Mutating a nanobody against a DUF4160 protein

The starting design is a 125-residue nanobody that sits across a strand and a helix of its target, a DUF4160 domain-containing protein from Cytophagaceae. All structures and binding effects here come from computer prediction, and none has been measured.

Target: MPTIFRKQGWRVFFYSNEGNEQMHIHAIKGETEVKYWISQKLNMISYANSFNLKPMQQREIEELLIEQLPRIIKTWNNYFNFYQ

Starting nanobody: QVQLQESGGGLVQAGGSLRLSCAASGHTSRIFAIGWFRQAPGKEREFVGAINLLNGDTSYADSVKDRFTISRDNAKNTVYLEMNNLKPEDTAVYYCAATIVIRDDLSIPEWYNYWGQGTQVTVSS

Structure prediction before any mutation:
């Protein structure tokens, strides 16, 4: 489970066996879990699913993900090496 | 960070018209959609309408859809709310809000990441 970054109690990562799926991340903070899809084409994110996510936490993680989006895209692409 | 500033509020007689502006600044390329909400004293904040900035689609609450129009000027990073045939029940503080996440339903205030400070609209009978 490669970690992309840790910030504000969130750990943002992906699973090493999910490289064939659409680009996405998982984030955890305590008992809270959330998944977002990443659109590299649009440079945007969309909600996928969550467990125990409150509205304030949702806005918090969304702002962190958008701030870090270039890092997320680069880390995903470097790790999965899709073309080779 | 995205900052939003409403302007154009004021006092207007019933049946009149008013145009509100929502000027966006900061990281505006991150904005997926702009929504308009309003709140009257003692009431919950309610959805007025929204514009998807990727495709220009608009949506409106039923109570306003034949009277209000949302438009944009991309060169100025500004969204407008044109309000026609105003009624006393349209009296409220009007807020614009931005979401930075792709959403199918733009009427949910909890999904908006950034909010303006509001502008007062008062419609006298």
């Amino acid at each position: 489970m490669p970690t992309i970054f840790r910030k504000q109690g969130w750990r943002v990562f992906f699973y090493s066996n999910e490289g064939n799926e659409q680009m996405h991340i998982h984030a955890i903070k305590g008992e809270t879990e959330v998944k977002y899809w990443i659109s590299q084409k649009l440079n945007m994110i969309s909600y996928a699913n969550s467990f125990n996510l409150k509205p304030m936490q949702q806005r918090e993680i969304e702002e962190l993900l958008i701030e870090q989006l270039p890092r997320i895209i680069k880390t995903w692409n470097n790790y999965f090496n899709f073309y080779q | 960070q995205v900052q939003l500033q409403e302007s154009g509020g004021g006092l207007v007689q019933a049946g009149g018209s008013l145009r509100l502006s929502c000027a966006a600044s900061g990281h505006t390329s991150r904005i997926f959609a702009i929504g308009w909400f309003r709140q009257a004293p003692g009431k919950e904040r309610e959805f007025v309408g929204a514009i998807n900035l990727l495709n220009g689609d608009t949506s409106y609450a039923d109570s306003v859809k034949d009277r209000f129009t949302i438009s944009r000027d991309n060169a100025k990073n500004t969204v407008y709310l044109e309000m026609n045939n105003l009624k006393p029940e349209d009296t409220a503080v009007y807020y614009c809000a931005a979401t930075i996440v792709i959403r199918d339903d733009l009427s949910i205030p909890e999904w908006y990441n950034y909010w303006g400070q509001g502008t007062q609209v008062t419609v006298s009978s």

Numbering runs sequentially along each chain, with no antibody scheme. CDR3 supplies most of the interface. Its V101 and I102 lie along the target's M44–S46 strand, while I100, R103, E110, N113 and Y114 face the helical stretch from the target's P55 to I66. The nanobody's R30 and F32 (CDR1) and L54 (CDR2) add contacts with the target's I66, M44 and L42. Every mutation below is in the nanobody and is made on the current lead, initially this starting design.

1. The first design combines R30L, I100V and W111Y. R30 rests on target I66, I100 touches target E63 and I66, and W111 grazes target Q58. As far as predicted binding goes, the set is neutral, so the lead stays. L30 and V100 both reach I66, but V100 loses E63 and Y111 has no lasting contact. Keeping I66 covered may be enough, though opposing effects could be cancelling.

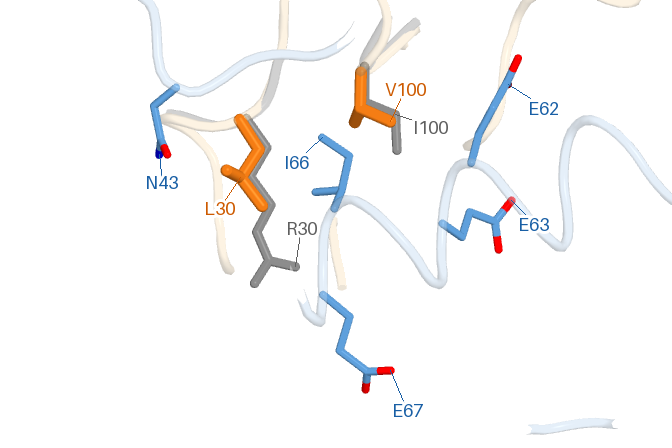
I100V and R30L near target E62, E63, I66 and E67, with old side chains gray, new ones orange and target residues blue. Throughout, dashed lines are the polar contacts of just the one model drawn; the discussion ignores those that don't recur across predictions.

2. N113D changes a CDR3 amide that hydrogen-bonds to target E62. In silico, affinity declines relative to the current lead. D113 puts a negative charge beside E62, and repulsion is the likely cost. Nanobody R30, I100 and V101 each lose a contact too.

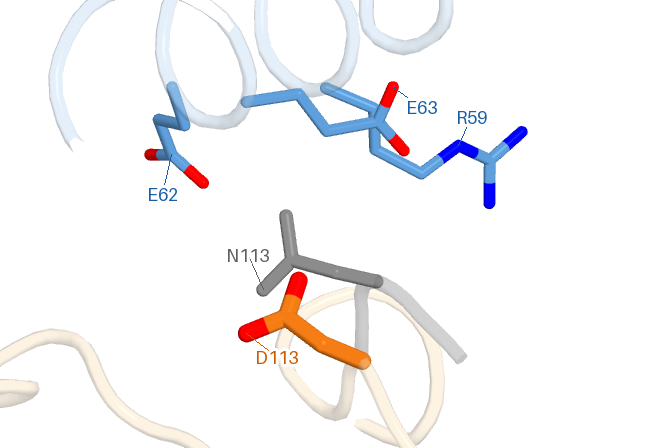
N113D with target R59, E62 and E63.

3. Next come F32R, I100V and Y112Q. F32 lies against target M44, I100 against target E63 and I66, and Y112 brushes target R59. Under these mutations, predicted affinity drops sharply, and the nanobody cannot be placed reliably. I100V was tolerated in design 1, which casts suspicion on the other two. Putting a charge against methionine is a plausible problem, but F32R is not isolated.

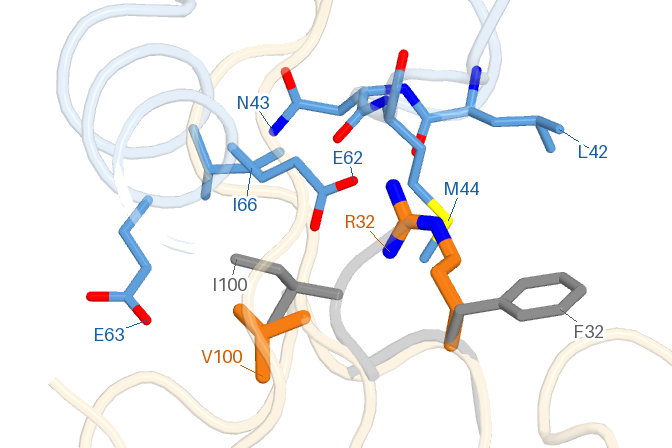
F32R and I100V, overlaid on the earlier design's pose, with target L42, M44, E63 and I66.

4. I102V trims a side chain that touches target M44 and S46, at a position whose backbone hydrogen-bonds to that of target I45. For modelled binding, this is detrimental. V102 keeps all those contacts, so they don't explain the decline. Perhaps one carbon fewer makes the fit less snug.

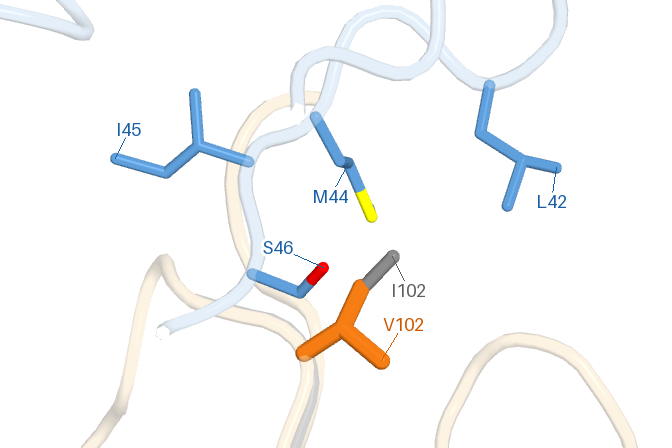
I102V with target M44, I45 and S46.

5. V101I adds a carbon to the CDR3 residue lodged among target I45, S46 and E62. The variant's computed affinity falls below the current lead's, and its placement is uncertain. This spot between strand and helix may have no room to spare.

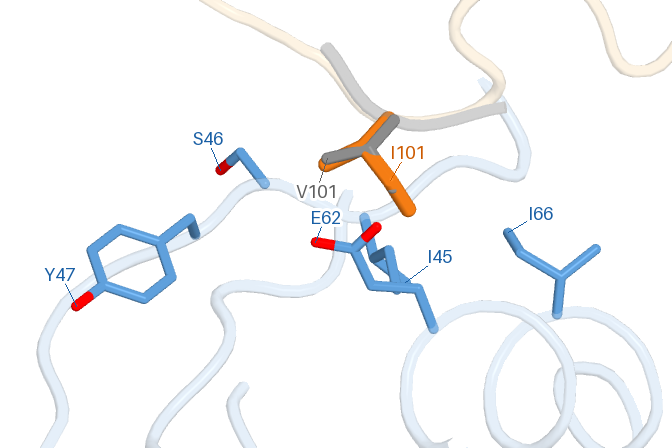
V101I with target I45, S46, Y47 and E62.

6. I100N, V101I and I102L alter three consecutive CDR3 residues, which together cover target M44–S46, E62, E63 and I66. Expected affinity moves far downward, with no dependable binding geometry. V101I is already unfavorable alone, but the blame here cannot be divided among the three.

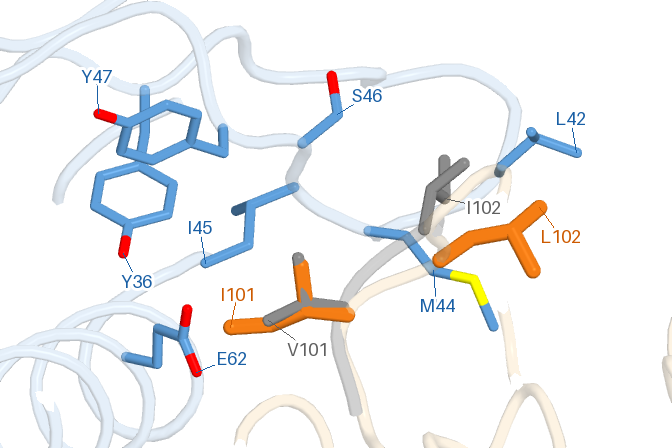
V101I and I102L, overlaid on the earlier design's pose, with target M44, I45, S46 and E62.

7. I102Y puts an aromatic ring where isoleucine meets target M44 and S46 and pairs its backbone with target I45. As far as predicted binding goes, this is strongly detrimental, and no convincing complex emerges. With valine also unfavorable, the site seems to need a close size match. Tyrosine's bulk may obstruct the backbone pairing.

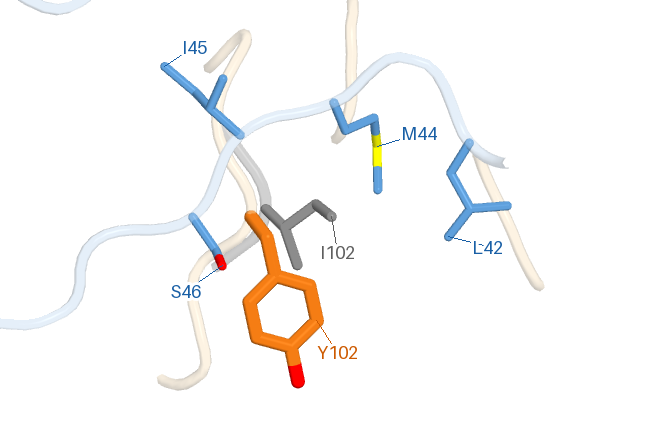
I102Y with target M44, I45 and S46.

8. I100T makes the side chain facing target E63 and I66 smaller and more polar. In silico, affinity slips below the current lead's. T100 only skims target M44 and I66, and nanobody R30, V101 and E110 each lose a contact. Threonine is shaped like valine, so its hydroxyl is probably a poor partner for the greasy I66.

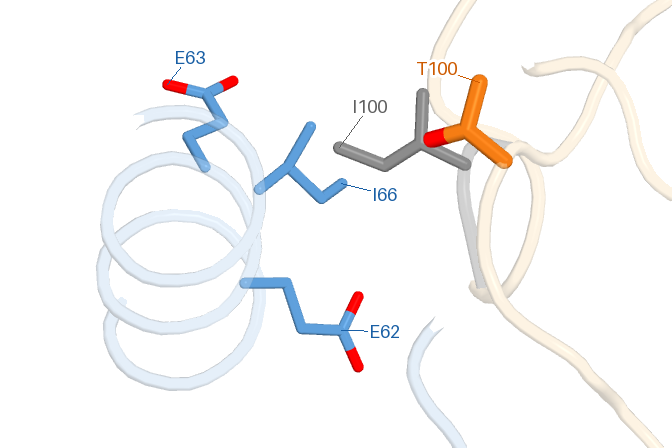
I100T with target E62, E63 and I66.

9. N113V replaces the amide bonded to target E62 with a hydrophobic branch. Modelled affinity goes down. V113 leans on target R59 and bonds to it through the backbone, while nanobody E110 loses its hold on R59 and P55. Nanobody V101 gains target Y36 and Y47, and R103 also gains Y47. Those gains apparently fail to repay the lost contacts, including the bond to E62.

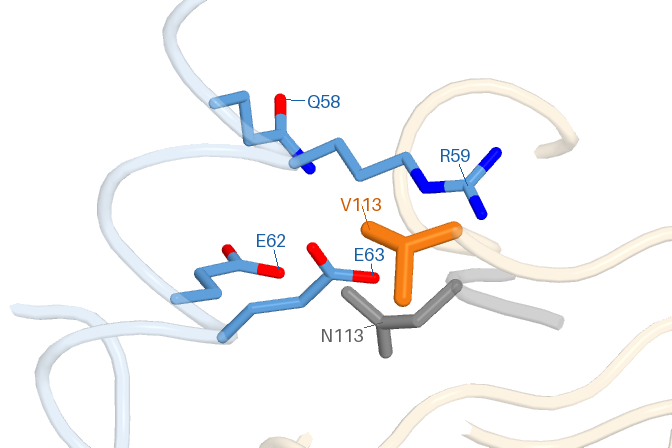
N113V with target Q58, R59, E62 and E63.

10. I100S leaves a small hydroxyl side chain where isoleucine spans target E63 and I66. The predicted effect on binding is detrimental. S100 still touches I66 but not E63, nanobody R30 shifts from I66 to target M44, and V101 and E110 each lose a contact. As with threonine, too little nonpolar surface is the likely reason.

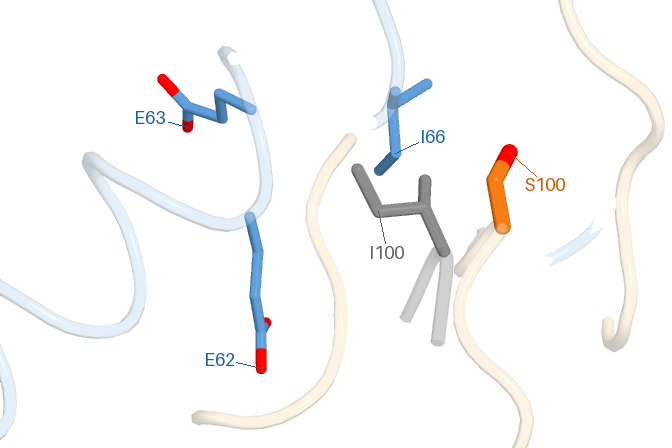
I100S with target E62, E63 and I66.

11. Y114I removes the CDR3 ring that rests against target E63. Computed affinity declines against the current lead, and the binding arrangement is left in doubt. Isoleucine offers neither a flat face nor a hydroxyl, either of which might suit a glutamate.

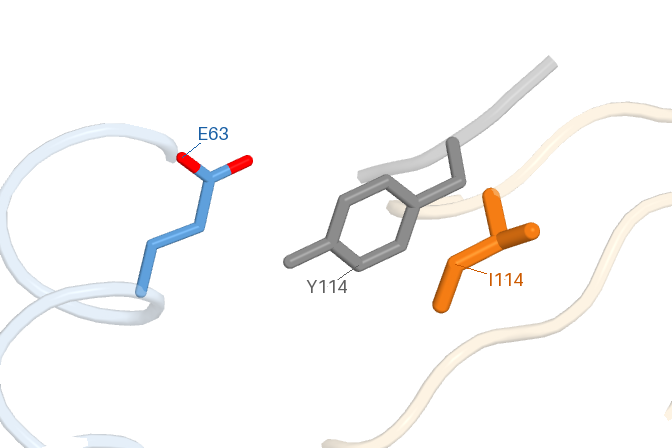
Y114I with target E63.

12. E110D shortens the CDR3 acid that touches target P55 and makes a backbone hydrogen bond to target R59. Predicted affinity moves upward, and this becomes the current lead. D110 makes the same contacts, so the gain has no obvious explanation. A less flexible side chain may hold its charge more favorably near R59.

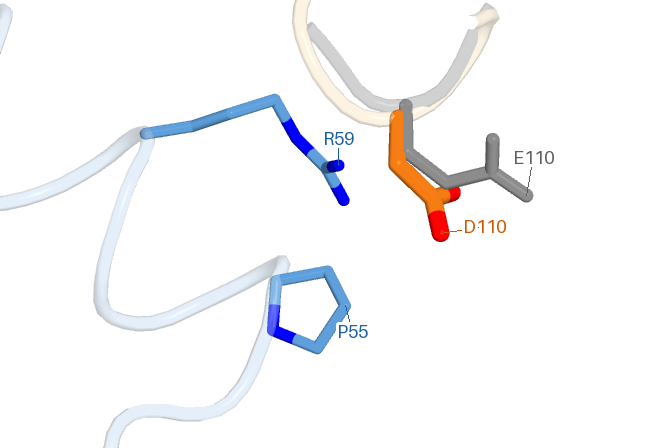
E110D with target P55 and R59.

13. R103T replaces the CDR3 arginine that forms a salt bridge with target E62. For modelled binding, the mutation is detrimental. T103 makes no sustained contact, although nanobody W111 settles onto target Q58. A short, neutral side chain cannot pair charges with E62, which probably accounts for the loss.

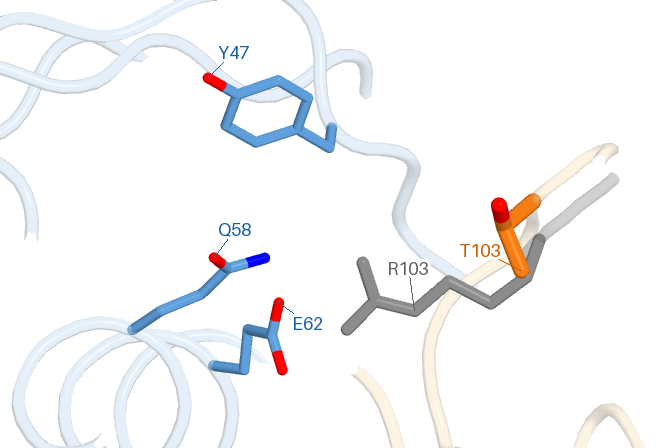
R103T with target Y47, Q58 and E62.

14. D110Q, N113Q and Y114N change the residues meeting target P55 and R59, E62, and E63, respectively. In silico, affinity falls far below the current lead's, and no trustworthy pose is found. Losing the acid near R59 and the ring on E63 could both matter, but neither is separated from N113Q.

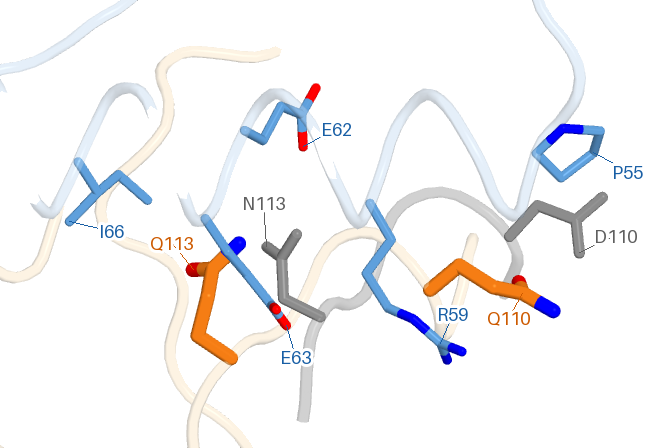
N113Q and D110Q with target P55, R59, E62 and E63.

15. N113H puts an imidazole in place of the amide bonded to target E62. Expected affinity rises, making this the current lead, with D110 retained. H113 keeps the hydrogen bond and also nestles against target R59, E62 and E63. Nanobody Y114 gains a hydrogen bond to E63, while V101 loses target S46. Histidine seems to supply both a donor, which aspartate and valine side chains lack, and extra contact surface.

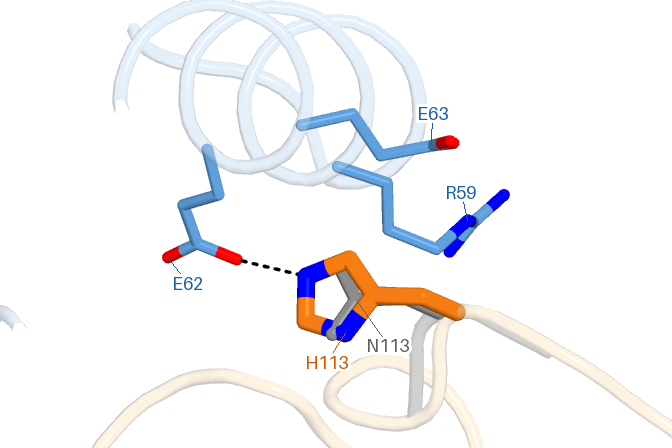
N113H with target R59, E62 and E63.

16. I100N, now alone, places an amide where isoleucine touches target E63 and I66. As far as predicted binding goes, it is very detrimental, leaving no credible placement. All three polar replacements here have fared worse than isoleucine, suggesting that the position needs hydrocarbon. This mutation could also account for much of design 6's result.

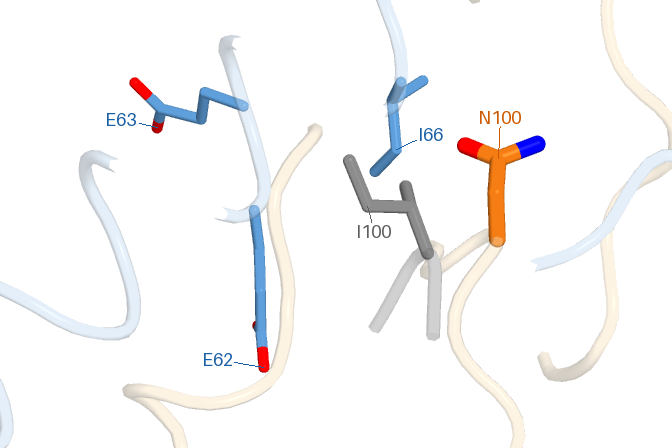
I100N with target E62, E63 and I66.

17. L53W and L54R in CDR2 come with W111D in CDR3. L53 has no regular target contact, L54 touches target L42 and M44, and W111 now lies against target Q58. Computed affinity improves over the current lead, and all three are carried forward. R54 hydrogen-bonds to the backbone of L42 while still touching M44, D111 hydrogen-bonds to Q58, and W53 stays out of contact. Either new bond might help, but no single mutation can be credited.

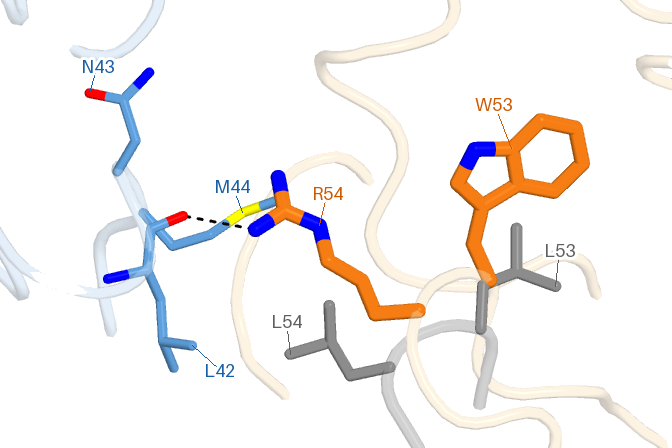
L54R and L53W with target L42, N43 and M44.

18. R54L restores the original leucine, and T99D adds an acid to CDR3. R54 bonds to the backbone of target L42 and touches target M44, while T99 has no persistent target contact. Under this pair, predicted affinity moves upward, and both are kept. L54 again covers L42 and M44, and D99 makes no lasting contact. Leucine may suit these nonpolar neighbors better, or D99 may act indirectly on the loop. Either way, R54's hydrogen bond appears dispensable.

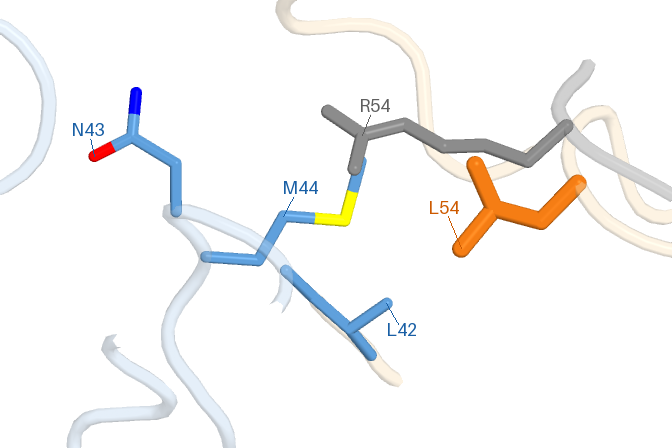
R54L with target L42, N43 and M44.

Design 18 is the best overall, with a confidently modelled interface and far better predicted binding than the start. It carries L53W, T99D, E110D, W111D and N113H, and in this final model D110 also forms a salt bridge with target R59.

Final nanobody: QVQLQESGGGLVQAGGSLRLSCAASGHTSRIFAIGWFRQAPGKEREFVGAINWLNGDTSYADSVKDRFTISRDNAKNTVYLEMNNLKPEDTAVYYCAADIVIRDDLSIPDDYHYWGQGTQVTVSS

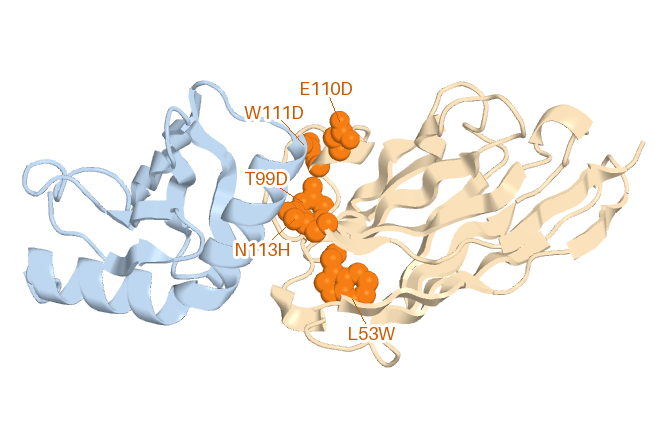
The whole final complex, with the target pale blue, the nanobody pale orange and side chains that differ from the start as orange spheres.

So what does this target want? Along its strand and the nearby I66, the predictions favor closely fitted hydrophobic side chains. That means nanobody I100 against I66, V101 between strand and helix, and I102 on M44 with its backbone paired to I45. Nanobody F32 and L54 complete the cover over M44, though neither was tested alone.

Along the target's helix, the predictions favor complementary polar groups. Nanobody R103 and H113 serve target E62, Y114 serves E63, and the short acid D110 sits by R59. Nanobody D111 at target Q58 is compatible, but its own contribution is unresolved, as are those of W53 and D99.

The changes predicted to hurt are polar residues at nanobody position 100, extra bulk at 101, a smaller or much larger side chain at 102, an acid or valine at 113, and giving up the arginine at 103 or the tyrosine at 114.